The target is a metal-sensitive transcriptional repressor.

Target sequence: MKQCMNSENLHRRLKKIIGQVQAIDRMIDEDVPCEDVLAQLNAAKSALHKVGQVVLEGHISHCVRDGLEHGDPEETIARFTKAVERFANMI

Starting binder sequence: SPQILATLRIPIAIVIRIIREHIAMVRATSDEQLAKDIVRNIDGLKAILQQLVDLFREYDPNDPDLEEYERVIGETADFIEDFARAHQ

All structures and outcomes here were computed rather than measured, with each predicted complex judged at its binding interface.

The first candidate carried L8I, in the binder's first helix, and was predicted to grip the target about as tightly as the starting design. Leucine had rested against the target's L68, and isoleucine did the same. Either hydrophobic shape seemed to serve, and the starting design remained the incumbent.

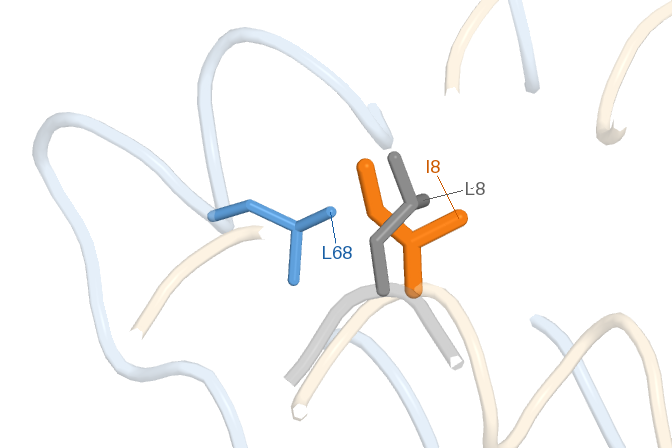
L8I beside the target's L68, with the old side chain in gray, the new one in orange and the target in blue. These views use one predicted model apiece and draw its polar contacts as dashes; a bond that most other predictions lack is treated as absent in the text.

With R40Q, in the binder's second helix, predicted binding came out weaker than for the incumbent. Arginine had lain against the target's H49, though close to the like charge of K45. Glutamine removed that potential repulsion but left H49 and only grazed the target's K50. The long arginine apparently contributed more than its charge cost, and it stayed.

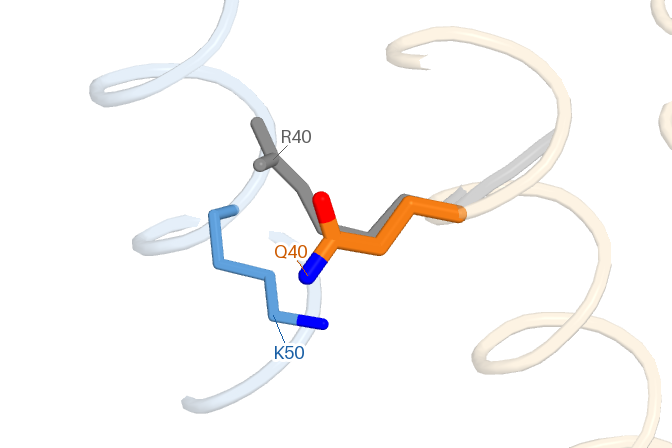
R40Q near the target's K50, with the old binder laid onto the new pose.

The modelled interaction between the target and the P2A variant was essentially unaffected. Neither proline nor alanine made steady contact with the target from this spot at the start of the first helix, so the interface had little to gain or lose. The edit was not kept.

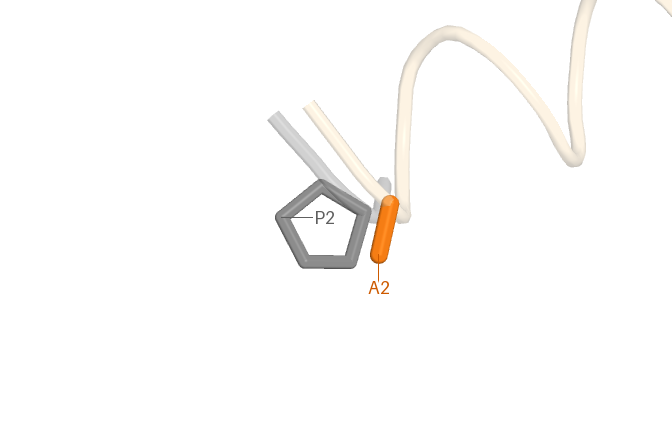
P2A, with no target residue close enough to be drawn.

The L34F form of the binder was expected to hold the target about as tightly as the incumbent. Leucine, in the second helix, had only brushed the target's I91, whereas the larger phenylalanine met the target's N42 and the pose shifted. The binder's Q3 gained contact with the target's E74, and its I4 with P73 and I77. Meanwhile the binder's T7, I10 and V15 lost their respective target partners, L68, I77 and F80. Gains and losses may have cancelled, and the incumbent stood.

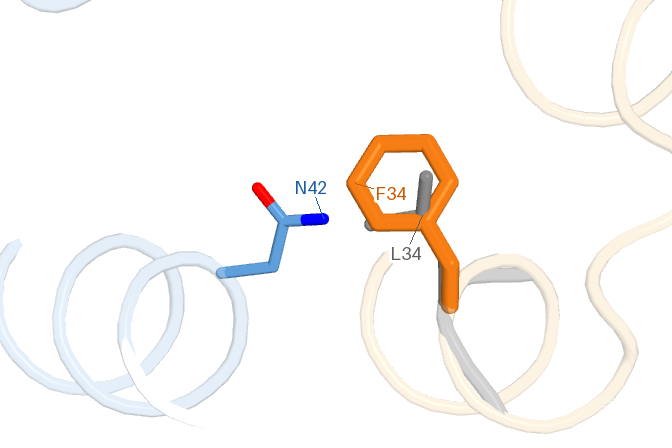
L34F and the target's N42, with the old binder laid onto the new pose.

With I14L, computed binding came out about equal to the incumbent's. Isoleucine, in the first helix, had skimmed the target's I77 and T81, while leucine settled against T81 and V84. Elsewhere, the binder's T7 lost the target's L68 and its V15 lost F80. A closer local fit brought no overall gain, and the edit was set aside.

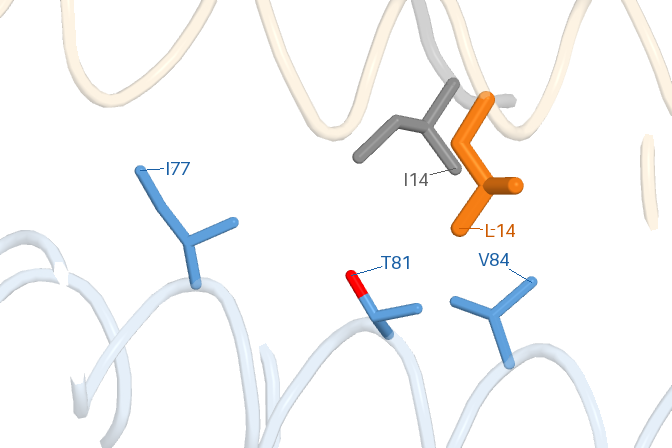
I14L with the target's I77, T81 and V84.

The predicted interaction with the I14T variant was also little changed. The smaller, more polar threonine touched the target's T81, while the binder's T7 picked up the target's P73 and its V15 lost F80. Position 14 did not appear to need a large hydrophobic side chain, but nothing displaced the incumbent.

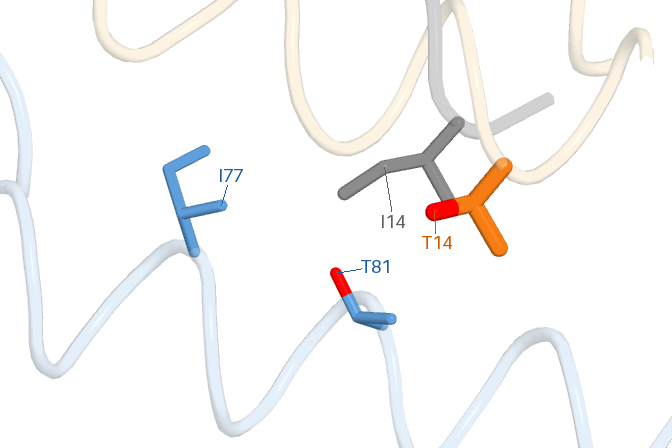
I14T with the target's I77 and T81.

The V15I form was modelled as gripping the target just about as tightly as the incumbent. Valine, in the first helix, had touched the target's F80, and the larger isoleucine touched V84 instead. The binder's T7 gained the target's P73, but its Q51 lost hydrogen bonds to the target's S61 and the backbone of E57. The extra bulk rearranged contacts without an evident benefit, so valine stayed.

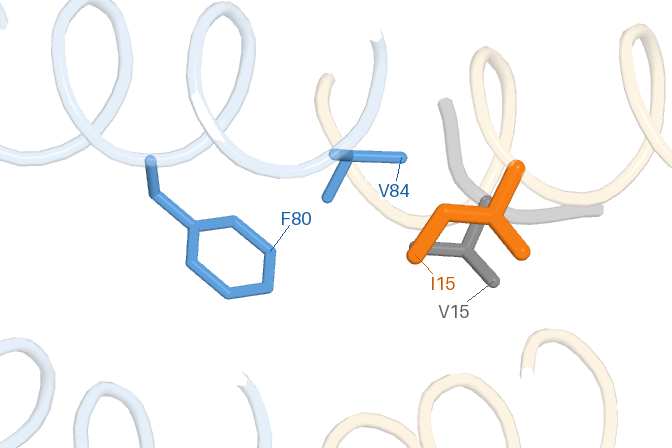
V15I with the target's F80 and V84.

With L55R, predicted binding came out far weaker than for the incumbent. Leucine, in the second helix, had leaned on the target's R65, whose long aliphatic stem can offer a nonpolar surface. With arginine, the binder could not be placed reliably, so its contacts could not be read. Bringing a positive charge up against R65 was a plausible cause, and the edit was rejected.

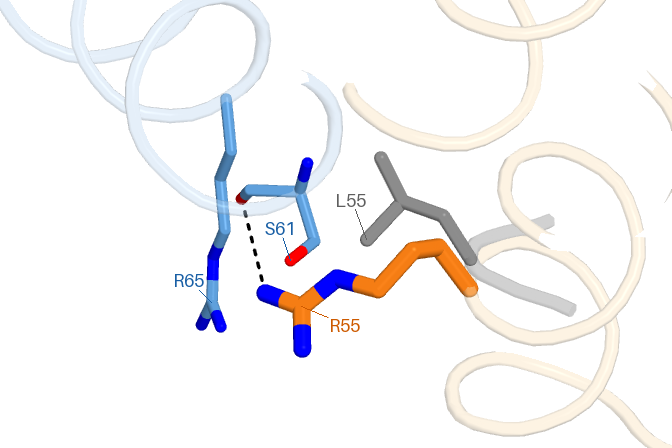
L55R with the target's S61 and R65.

The computed interaction between the target and the L55I variant was largely unaffected. Isoleucine preserved leucine's contact with the target's R65. Set beside the arginine result, this suggested that nonpolar character mattered more here than exact branching. The incumbent was unchanged.

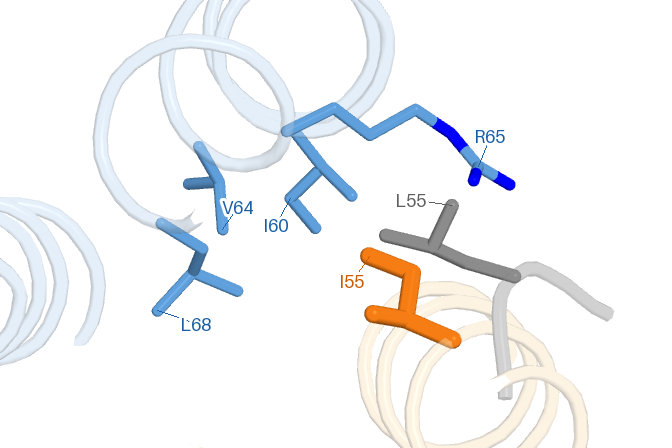
L55I with the target's I60, V64, R65 and L68.

The R40V form of the binder was predicted to grip the target less tightly than the incumbent. Valine kept the contact with the target's H49 and removed the like charge near K45, so the contacts did not explain the decline. Both replacements at position 40 were shorter and uncharged, hinting that arginine's reach or charge was useful. It was again retained.

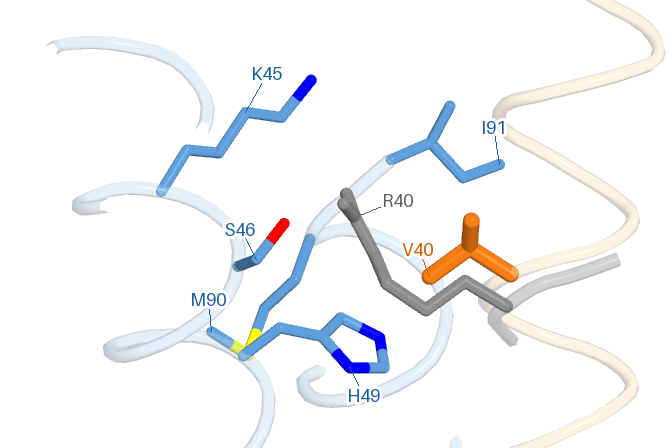
R40V with the target's K45, S46, H49, M90 and I91.

With I48K, modelled binding came out far weaker than for the incumbent. Isoleucine, in the second helix, had nestled among the target's L56, E57, I60 and F80, a mostly hydrophobic cluster. The lysine variant yielded no dependable binding arrangement. Burying a charge there was probably too costly, even with the acidic E57 nearby, and the edit was discarded.

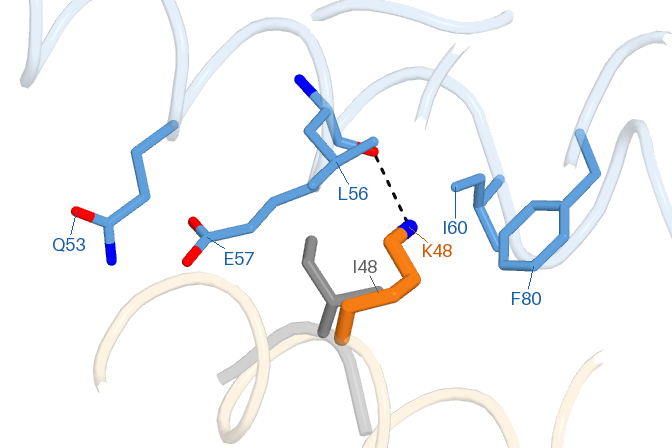
I48K with the target's Q53, L56, E57, I60 and F80.

The predicted interaction between the target and the P11M variant benefited greatly. Proline, in the first helix, had touched the target's I77 and F80. Methionine kept F80 and reached V64 in place of I77, while the binder's Q3 gained contact with the target's P73. The long, flexible, nonpolar side chain probably filled hydrophobic space that proline could not reach. Replacing proline also restores a backbone hydrogen bond donor, which may have steadied the helix. This candidate became the incumbent.

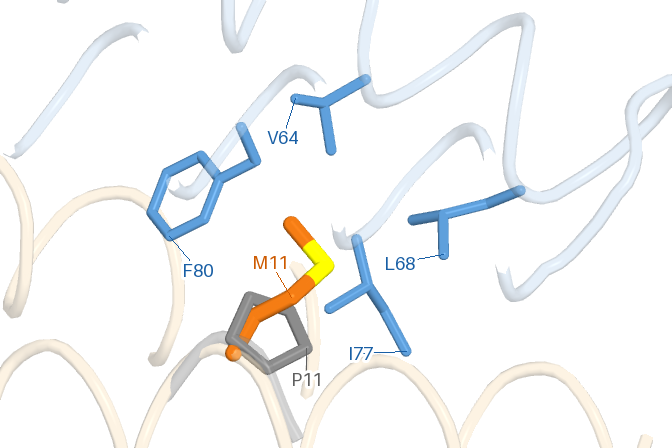
P11M with the target's V64, L68, I77 and F80.

The I14T form of this new incumbent, now carrying M11, was expected to grip the target about as tightly as its parent. Isoleucine had made only glancing contact with the target's I77 and T81, and threonine merely grazed T81. Position 14 again looked peripheral, and the edit was not adopted.

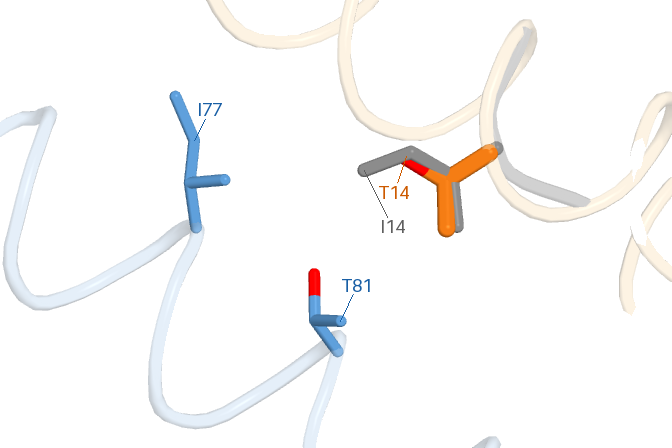
I14T in the M11 binder, with the target's I77 and T81.

With H22K, computed binding came out stronger than for the incumbent. Histidine, in the first helix, had scarcely reached the target's A88 and I91. Lysine lay against A88 and hydrogen bonded to its backbone, while the binder's N41 switched its own backbone bond from the target's A88 to F87. Carbonyl groups at the end of a helix often lack partners, so a long, positively charged donor plausibly suited this spot. The edit joined P11M in the incumbent.

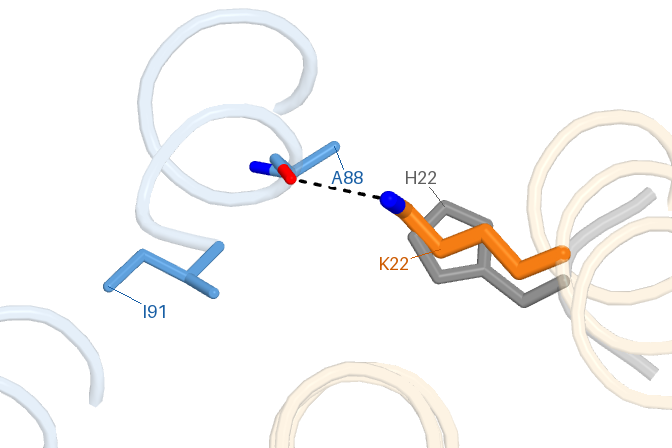
H22K with the target's A88 and I91.

The modelled interaction between the target and the N41Q variant suffered. Asparagine, in the second helix, had hydrogen bonded to the target's H49 and the backbone of F87, and had touched A88 and I91. Glutamine traded these for contact with the target's M90 and a hydrogen bond to its backbone, while the binder's L45 gained the target's A88. The same amide, one carbon farther out, seemed unable to bridge the original partners. Asparagine was kept.

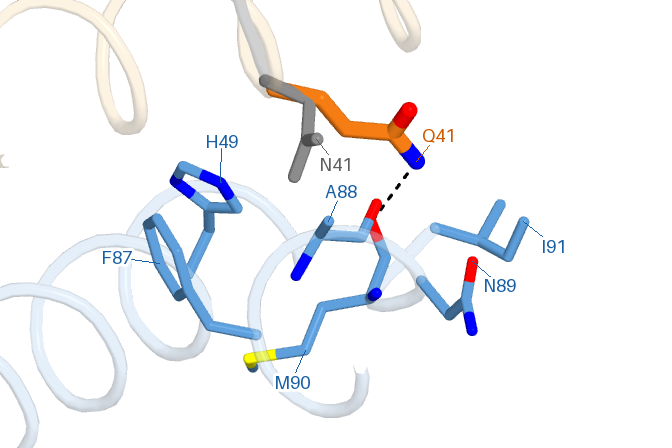
N41Q with the target's H49, F87, A88, N89, M90 and I91.

The A47H form was predicted to hold the target about as tightly as the incumbent. Both alanine and histidine, in the second helix, only skirted the target's Q53 and E57. There was apparently room for a larger side chain, but histidine formed no firm contact and was not carried forward.

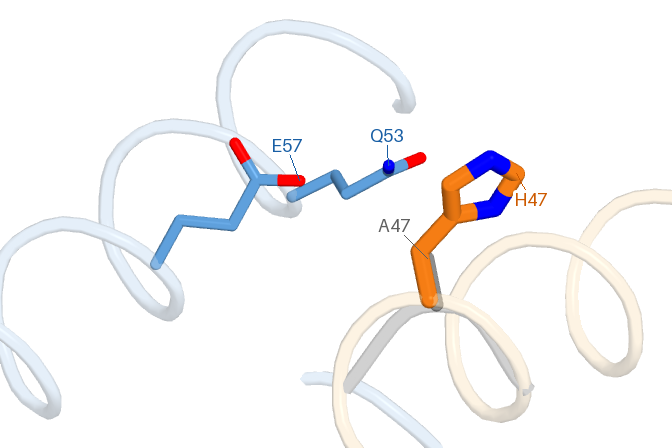
A47H with the target's Q53 and E57.

With L55M, predicted binding came out roughly level with the incumbent. In this background leucine sat against the target's L68, whereas methionine met I60 and R65, and the binder's I4 gained contact with the target's E69. Like isoleucine earlier, another nonpolar side chain was tolerated at position 55 without an advantage, so leucine remained.

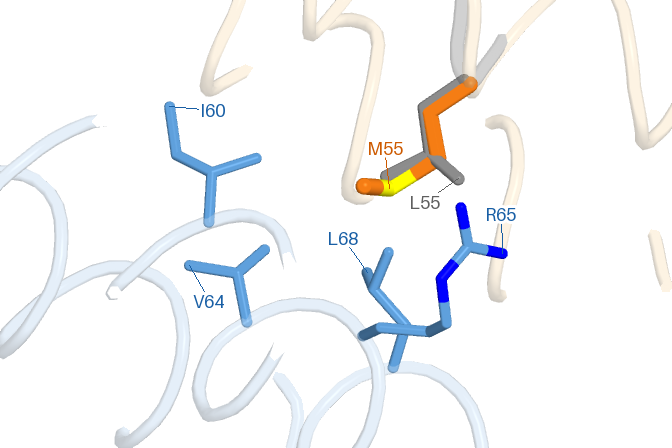
L55M with the target's I60, V64, R65 and L68.

The computed interaction with the L52I variant was about the same as with the incumbent. Isoleucine, in the second helix, maintained leucine's contacts with the target's I60 and F80, and the binder's V15 added one with the target's V84. This hydrophobic patch appeared to accept either isomer, and the incumbent stood.

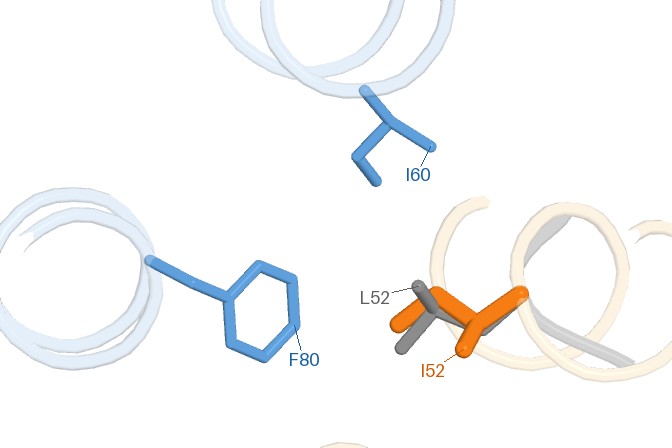
L52I with the target's I60 and F80.

The L52K form of the binder was predicted to grip the target far less tightly than the incumbent. Lysine still touched the target's F80 but lost I60, and the binder's neighboring Q51 lost both its contact with I60 and its hydrogen bond to the target's S61. A charge in this greasy patch probably disturbed the surrounding fit in a way isoleucine had not. The edit was rejected.

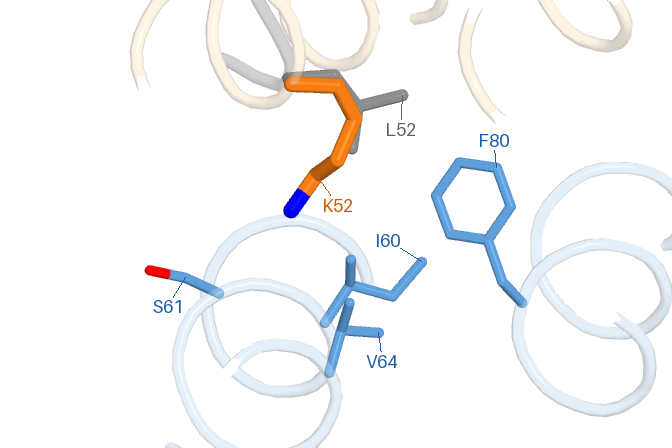
L52K with the target's I60, S61, V64 and F80.

The best design overall was P11M+H22K, which had a confidently modelled interface and was predicted to bind far better than the starting design.

Final binder sequence: SPQILATLRIMIAIVIRIIREKIAMVRATSDEQLAKDIVRNIDGLKAILQQLVDLFREYDPNDPDLEEYERVIGETADFIEDFARAHQ

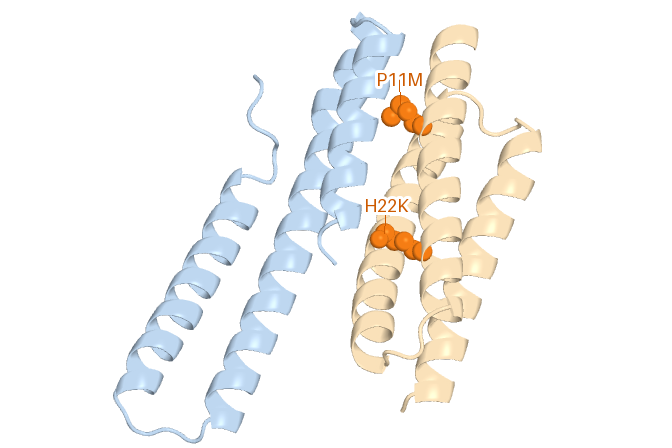
The final complex, with the target in pale blue, the binder in pale orange and the changed side chains as orange spheres.

Against this target, the predictions favored nonpolar side chains over the surface formed by its L56, I60, V64 and F80. On the binder, that meant isoleucine at 48, leucine or isoleucine at 52, and methionine rather than proline at 11, with leucine, isoleucine or methionine close by at 55. Positive charge was the thing to avoid here, since lysine at 48 or 52 and arginine at 55 each sharply weakened predicted binding.

Around the target's H49 and C-terminal end, the predictions favored polar side chains of the proper length. These were the binder's K22 reaching the backbone of A88, its N41 bridging H49 and the backbone of F87, and its R40, which in the final model touched H49 and hydrogen bonded to S46. Lengthening N41 or replacing R40 with a shorter, neutral residue was disfavored. The final model also held salt bridges from the binder's D37 and E58 to the target's K45 and R65, and hydrogen bonds from its Q51 to S61 and the E57 backbone and from its Y59 to E69, though no edit tested those binder positions. The edits tried at binder positions 2, 8, 14, 15, 34 and 47 made little predicted difference, even when they created new contacts.